Scientist: The target is the catalytic subunit of molybdopterin synthase, with this sequence: MVPPKVRLQREACDPAELAAALGGPEVGAVVTFTGTVKGVTEAGVVERIKFSADEPAALAQMETLRSEACERFAIHDAALVHRVGLLEAGELIVVCCAAAAHRADAFSACEWLIDTLKQRVPIWKQEHAPDGTRWVAPQHEVNCGANG

The starting design is a 63-residue minibinder: SDLEEFKRLFPSLVEALEKEHDVLDAEMKRDGDIVRFYLKVRDKKTGKIEIAPGHVYVELLEQ

In silico complex, binder last:
């Protein structure tokens, strides 16, 4: 009963559990990114964020990203979990992990995974602030340019 | 209509949104490698109507 390495779910997950699932005899590094709800920004307070997705479509795209990461980078494996529903400030939103023989590959893949997830996976968010709500468009472009 | 197309493409999202909102309308506009969506939604609790913007990559729609 191995938990899926790509998940779209309402419940929090344990990033350490995801990272541990990527181990193996050839793995020398696992890089983990965790994203959380920022409660205080330069623009003000955010109390909650509601994440919505077409879950079958988003999950399928996340599976594609995991496969692409393994093809594009010298990594052994990757894992992706994103939450949906109403999340309070400070709560975990997303975990991306990449496992590789060498740390540089794990870092590059993990960064690519979170950046590409935000660009390609159709997850909508509604920010809830004390003064009202606003829908935030998914990020289209990463301003740091394309990775080769 | 764009609303009917949006519901065809993302039926589970519409279902999820409609737990707390009425999805009243949608506009879709192709912009290069993405399709931008603008959903007109009404919050069921407050009655507030607003536009929820979003986009998807064209490759996702063609798969």
């Amino acid at each position: 009963m191995v938990p899926p390495k790509v998940r779209l779910q309402r419940e929090a997950c344990d990033p350490a559990e995801l990272a541990a699932a990527l181990g193996g005899p050839e793995v020398g590094a696992v890089v983990t990114f965790t994203g959380t709800v920022k409660g205080v920004t330069e623009a003000g307070v955010v109390e909650r964020i509601k994440f919505s997705a077409d879950e079958p479509a988003a999950l399928a795209q996340m599976e594609t990203l995991r496969s692409e990461a393994c093809e594009r980078f010298a990594i052994h494996d990757a894992a992706l979990v994103h939450r949906v529903g109403l999340l309070e400030a400070g709560e975990l939103i997303v975990v991306c992990c990449a496992a590789a023989a060498h740390r540089a590959d794990a870092f590059s893949a993990c960064e690519w995974l979170i950046d590409t997830l935000k660009q390609r996976v159709p997850i909508w968010k509604q920010e809830h602030a004390p003064d009202g709500t606003r829908w935030v468009a998914p990020q289209h472009e990463v301003n740091c340019g394309a990775n080769g | 209509s764009d609303l009917e197309e949006f519901k065809r493409l993302f039926p589970s999202l519409v279902e999820a949104l409609e737990k707390e909102h009425d999805v009243l309308d949608a506009e879709m506009k192709r912009d290069g490698d993405i399709v931008r969506f603008y959903l007109k939604v009404r919050d069921k609790k407050t009655g507030k109507i607003e536009i929820a913007p979003g986009h998807v990559y064209v490759e996702l729609l063609e798969q």

How does it sit on the target?

Colleague: The model cannot place it with any confidence. The structures and binding outcomes here are all computed predictions, with no measurement behind them.

Scientist: What does G54I do, in the binder's third strand?

Colleague: With no reliable pose, G54 has no partners to name. The substitution is predicted to impair binding. Isoleucine generally suits a strand, but the variant's placement is just as uncertain, so contacts offer no explanation.

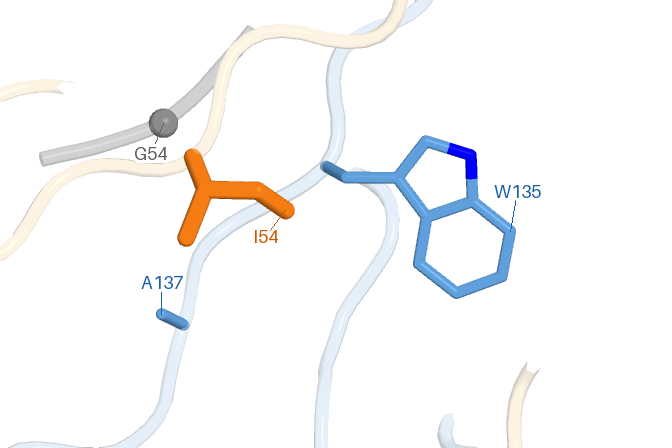
G54I near target W135 and A137, with the old binder laid onto the new pose, the old residue in gray, the new in orange and the target in blue. Here and below, any dashes link polar atoms that lie close in one sampled model; the text follows the consensus of the predictions, so the two can differ.

Scientist: And V58A, in the third helix?

Colleague: V58 likewise has no known partners. Predicted affinity rises, and this variant becomes the current lead. A58 makes no consistent contact with the target, so the benefit may be indirect, perhaps because alanine suits a helix better than branched valine.

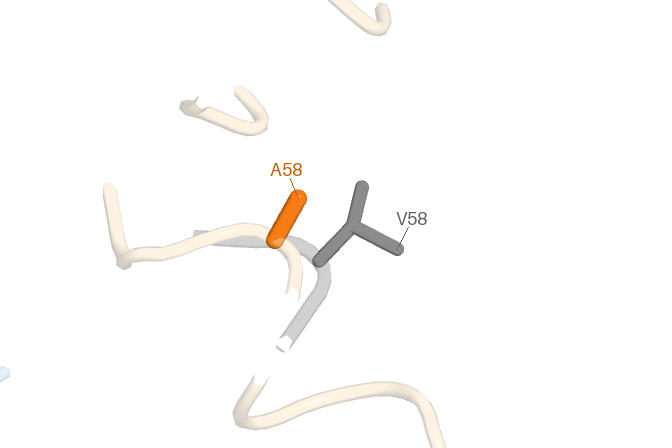
V58A, with no target residue close enough to be drawn.

Scientist: What about F10L, in a binder loop?

Colleague: In the current lead, F10 rests against target D54, A57 and P122. The calculation strongly favors leucine, so it is carried forward. L10 keeps D54 and P122. Elsewhere, binder R36 gains a salt bridge to target E141, binder L39 meets target W124, and binder Y57 forms a backbone hydrogen bond with target R120. The gain probably reflects the whole interface settling, more than any special fit of leucine.

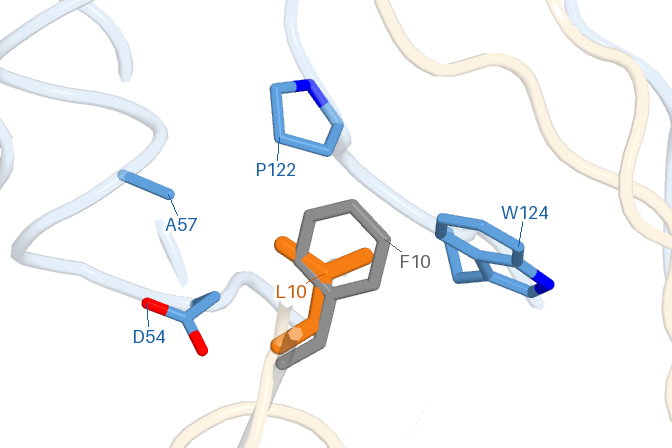
F10L with target D54, A57, P122 and W124.

Scientist: How does A52P fare in the third strand?

Colleague: Binder A52 makes a backbone hydrogen bond to target W124 and lies against W135. Predicted affinity falls steeply, and the model no longer finds a reliable pose. Proline lacks an amide hydrogen and restricts the backbone, so it probably disrupts the strand where it meets the target.

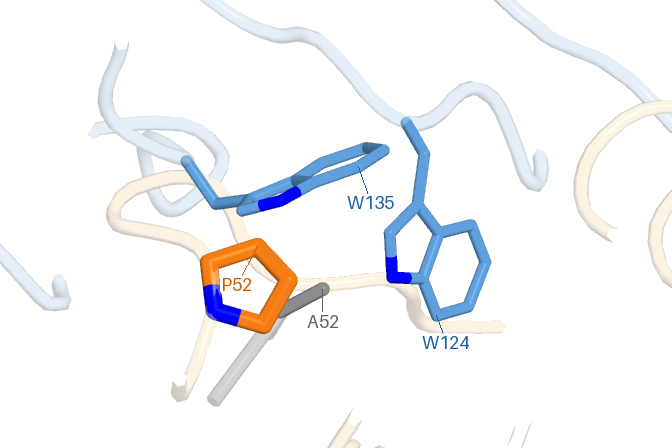
A52P near target W124 and W135, with the variant laid onto the earlier design's pose.

Scientist: What happens with H21W, in the first strand?

Colleague: Binder H21 touches target W135. The substitution is computed to be highly unfavorable. W21 still touches W135, and binder H55 even gains a hydrogen bond to the backbone of target K118. The contacts don't account for the drop, though the larger ring may be hard to accommodate.

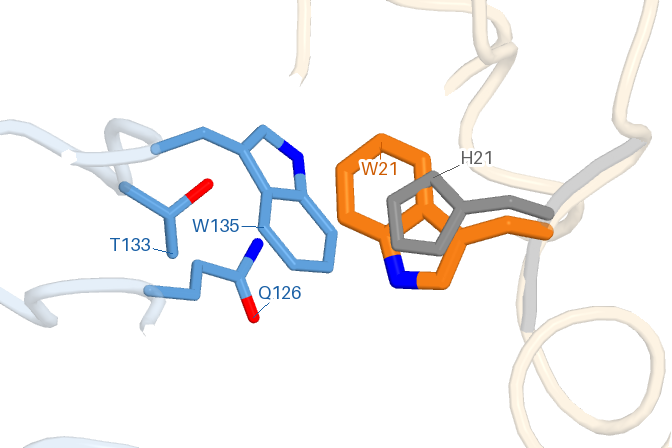
H21W with target Q126, T133 and W135.

Scientist: And L13M, in the second helix?

Colleague: Binder L13 nestles against target S52, A53, D54 and W124, with a backbone hydrogen bond to D54. Methionine is disfavored by the calculation. It keeps all those contacts, and the bond from binder H55 to target K118 appears here too. My guess is that leucine's compact, branched shape fits better than a long, flexible chain.

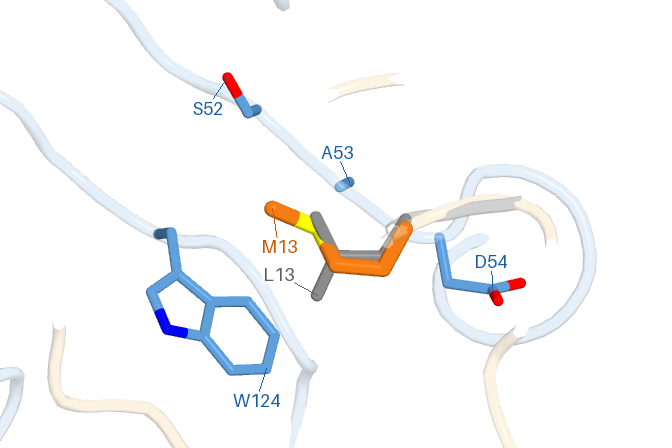
L13M with target S52, A53, D54 and W124.

Scientist: What does Y57A do, at the end of the third strand?

Colleague: Binder Y57 lies against target R120, and their backbones share a hydrogen bond. Alanine is predicted to improve binding and joins the current lead. It keeps both interactions and also reaches target Q61. Binder P53 now touches target V136, binder V56 meets target W124, and binder E59 hydrogen-bonds to Q61. Removing the ring plausibly lets this stretch sit closer.

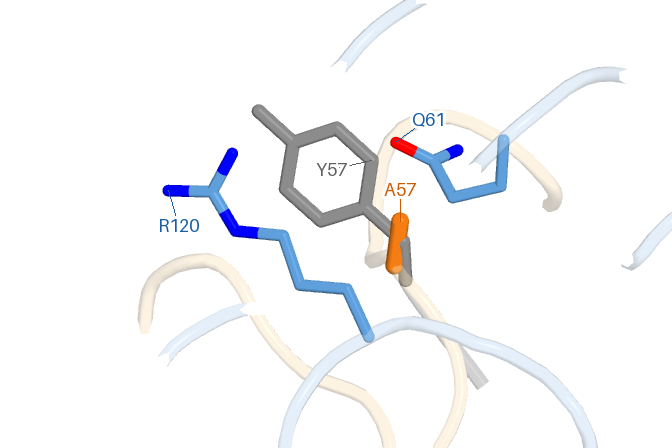
Y57A with target Q61 and R120.

Scientist: Back at binder position 21, what about H21N?

Colleague: The histidine is still against target W135. Predicted affinity stays about level, so the current lead keeps H21. Asparagine only grazes W135, which suggests that this contact contributes little. Taken with H21W, the position seems to tolerate a smaller side chain much better than a larger one.

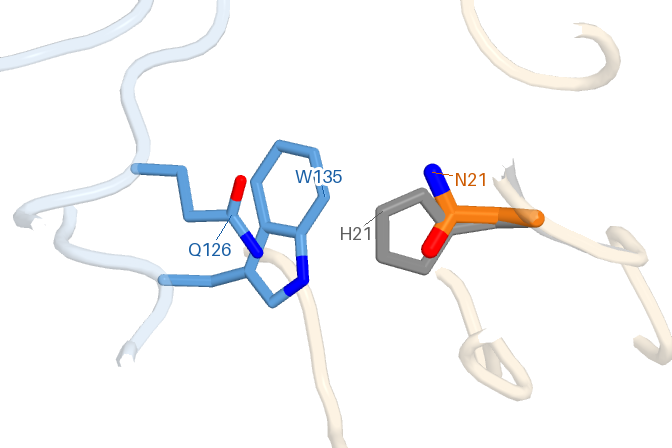
H21N with target Q126 and W135.

Scientist: And L13F?

Colleague: That again replaces the leucine against target S52, A53, D54 and W124. It is predicted to impair binding severely. F13 keeps those partners and binder L10 gains contact with W124, but binder F37 and L39 lose theirs, and binder A52 loses its backbone bond to W124. The ring probably crowds its neighbors away from that tryptophan. As with methionine, hydrophobicity alone seems insufficient.

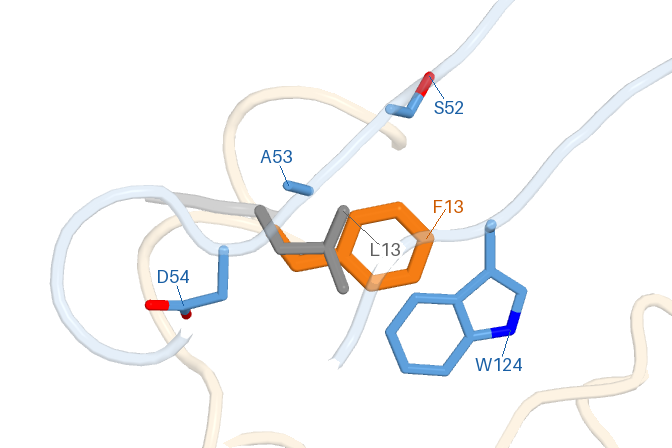
L13F with target S52, A53, D54 and W124.

Scientist: What if L10F puts the original phenylalanine back?

Colleague: Binder L10 sits on target D54 and P122. The calculation is essentially indifferent, and leucine stays. F10 holds both contacts and regains target A57. The large earlier advantage of leucine therefore seems to depend on context: with Y57A in place, either residue serves.

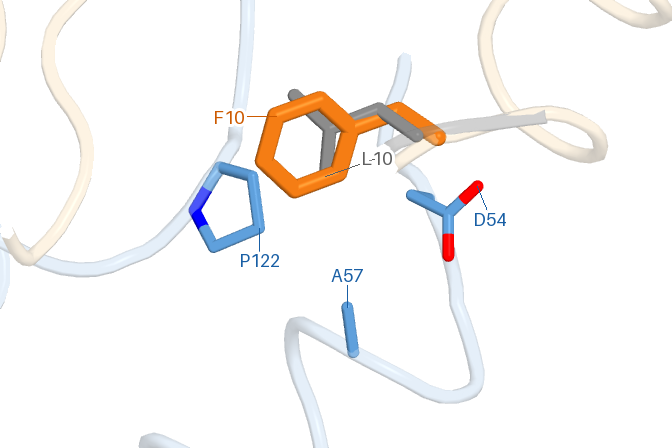
L10F with target D54, A57 and P122.

Scientist: How about V41T, in the second strand?

Colleague: Binder V41 presses against target W135. Predicted affinity falls. Threonine makes a hydrogen bond to W135, but binder P53 loses touch with target W135 and V136, and binder H55 with target Q119. Since the two residues are nearly the same shape, polarity is the likely problem, with the new bond failing to repay the lost packing.

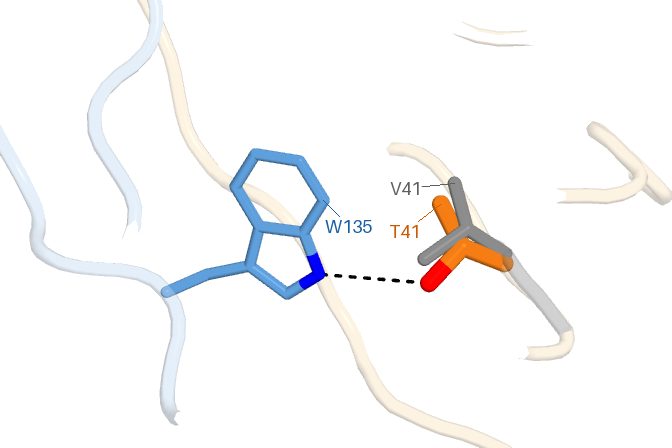
V41T with target W135.

Scientist: What does E20I do, in the second helix?

Colleague: Binder E20 forms a salt bridge with target K50. The calculation strongly disfavors this substitution, and the variant's placement becomes uncertain. Isoleucine cannot pair with lysine's charge, so the bridge may help fix the binder's position. A branched residue could also strain the helix.

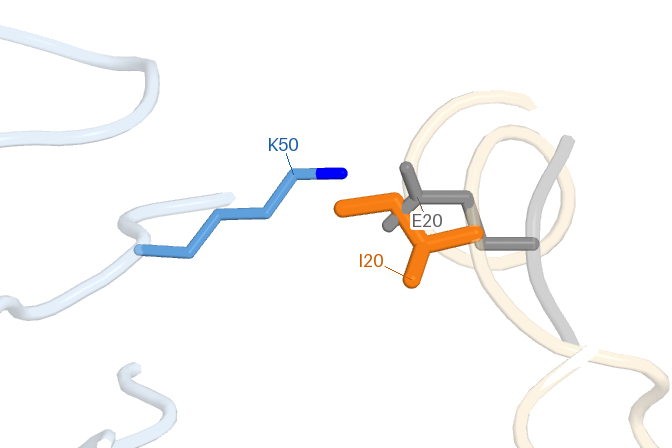
E20I with target K50.

Scientist: And L17F, in the same helix?

Colleague: Binder L17 is another partner of target W135. Here predicted affinity falls sharply, again leaving no dependable pose. I suspect the rigid ring is too large for the space between the helix and the target's strands, though there are no contacts to check that against.

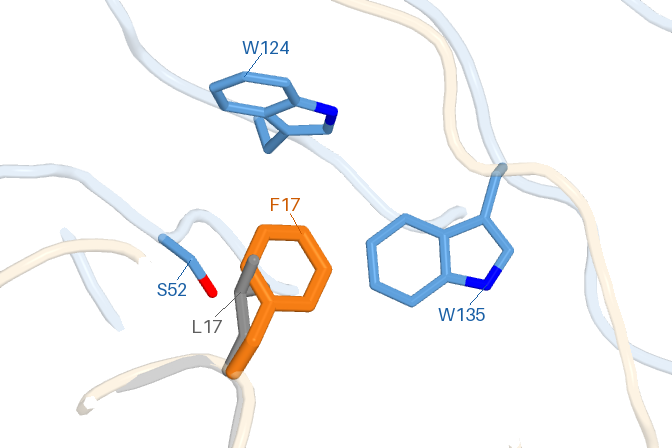
L17F with target S52, W124 and W135.

Scientist: What about D33M, in a binder loop?

Colleague: D33 only brushes target R120. Predicted binding hardly changes, and the substitution is not kept. Methionine makes similarly faint contact, so this position is probably too peripheral for charge or hydrophobicity to matter much.

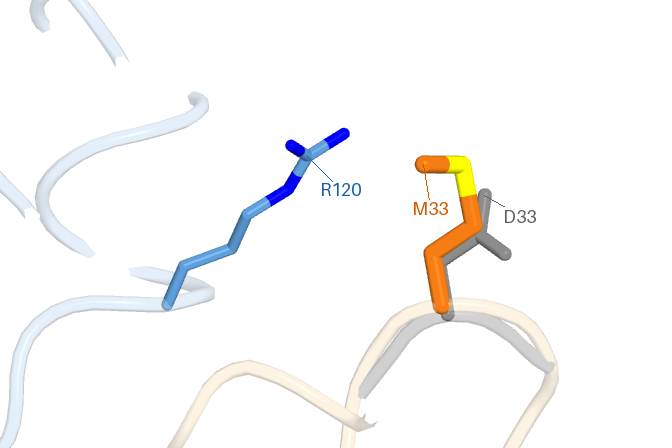
D33M with target R120.

Scientist: How does H55S fare, in the third strand?

Colleague: Binder H55 lies against target Q119 and P138. Serine is computed to be favorable and enters the current lead. It hydrogen-bonds to the backbone of Q119, and neighboring binder V56 gains a backbone-to-backbone bond with the same residue, although binder P53 lets go of target V136. A small polar side chain probably lets the two backbones come close enough to pair.

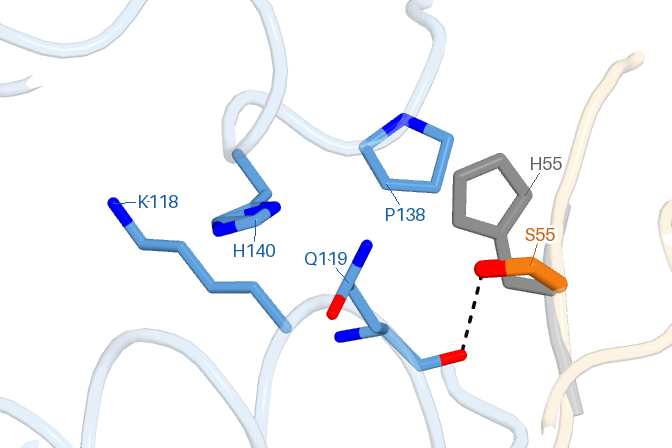
H55S with target K118, Q119, P138 and H140.

Scientist: And A57S, two residues along?

Colleague: Binder A57 touches target Q61 and R120 and has the backbone bond to R120. The result is computed to be about neutral, so alanine remains. Serine keeps the same contacts and its hydroxyl adds no new bond. Being small appears to be what counts here.

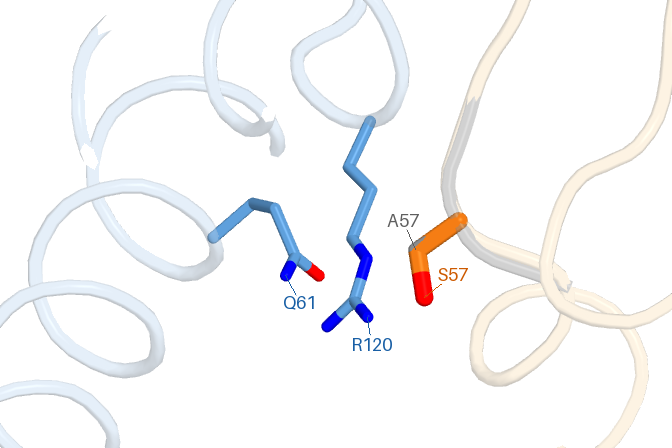
A57S with target Q61 and R120.

Scientist: What does E50W do, earlier in that strand?

Colleague: Binder E50 rests on target W135. Tryptophan is predicted to impair binding, even though it spreads across target T133, R134 and W135. The contacts don't show why. Losing a negative charge near R134, or leaving a large ring partly exposed, might outweigh the extra packing.

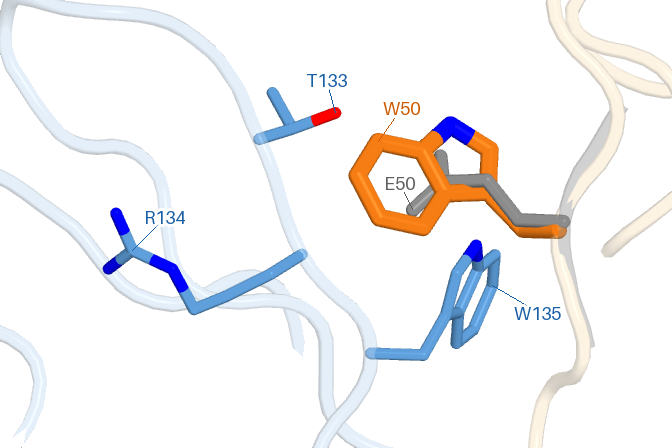
E50W with target T133, R134 and W135.

Scientist: And P53Y, in the same strand?

Colleague: Binder P53 makes a backbone hydrogen bond to target W124 and touches W135 and A137. The substitution is heavily disfavored by the calculation, and the binder shifts. Y53 pairs its backbone with target K125, hydrogen-bonds to E127, and lies against both and P138. Binder S12 gains a hydrogen bond to target D54, binder A16 also reaches D54, and binder L17 meets target W124. However, binder F6 loses W124, and binder L10 loses D54 and P122. Tyrosine probably cannot fit where proline sat and forces a poorer arrangement.

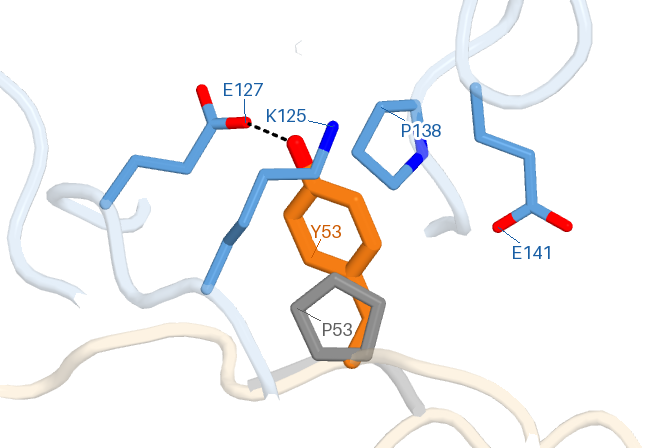
P53Y near target K125, E127, P138 and E141, with the old binder laid onto the new pose.

Scientist: Which design comes out best overall?

Colleague: The one carrying V58A, F10L, Y57A and H55S. Its predicted binding is far better than the starting design's, and its interface is modelled with confidence. Its sequence is: SDLEEFKRLLPSLVEALEKEHDVLDAEMKRDGDIVRFYLKVRDKKTGKIEIAPGSVAAELLEQ

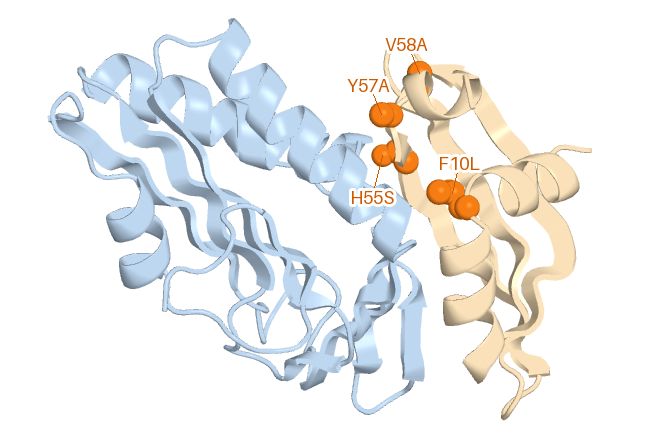
The final complex, with the target in pale blue, the binder in pale orange and side chains that differ from the start as orange spheres.

Scientist: So what does this target want from a binder?

Colleague: The predictions favor close nonpolar packing around two target tryptophans. W124 is met by binder F6, L13, F37, L39 and V56, and W135 by binder L17, H21, V41, E50, A52 and P53. Among the residues tried, leucine is preferred at 13 and 17, and valine at 41. Binder position 10, against target D54 and P122, takes leucine or phenylalanine once position 57 is alanine.

They also favor backbone hydrogen bonds: binder S12 and L13 to target D54, binder A52 and P53 to target W124, and binder V56 and A57 to target Q119 and R120. Small residues seem to serve that last stretch, with serine at 55, alanine or serine at 57, and alanine just outside the interface at 58. Binder E20 is best kept acidic, opposite target K50.

The calculation argues against proline at binder position 52, threonine at 41, methionine at 13, and bigger aromatic rings at 13, 17, 21, 50 or 53. Here an added contact often comes with lower predicted affinity, while every substitution that is kept makes a side chain smaller.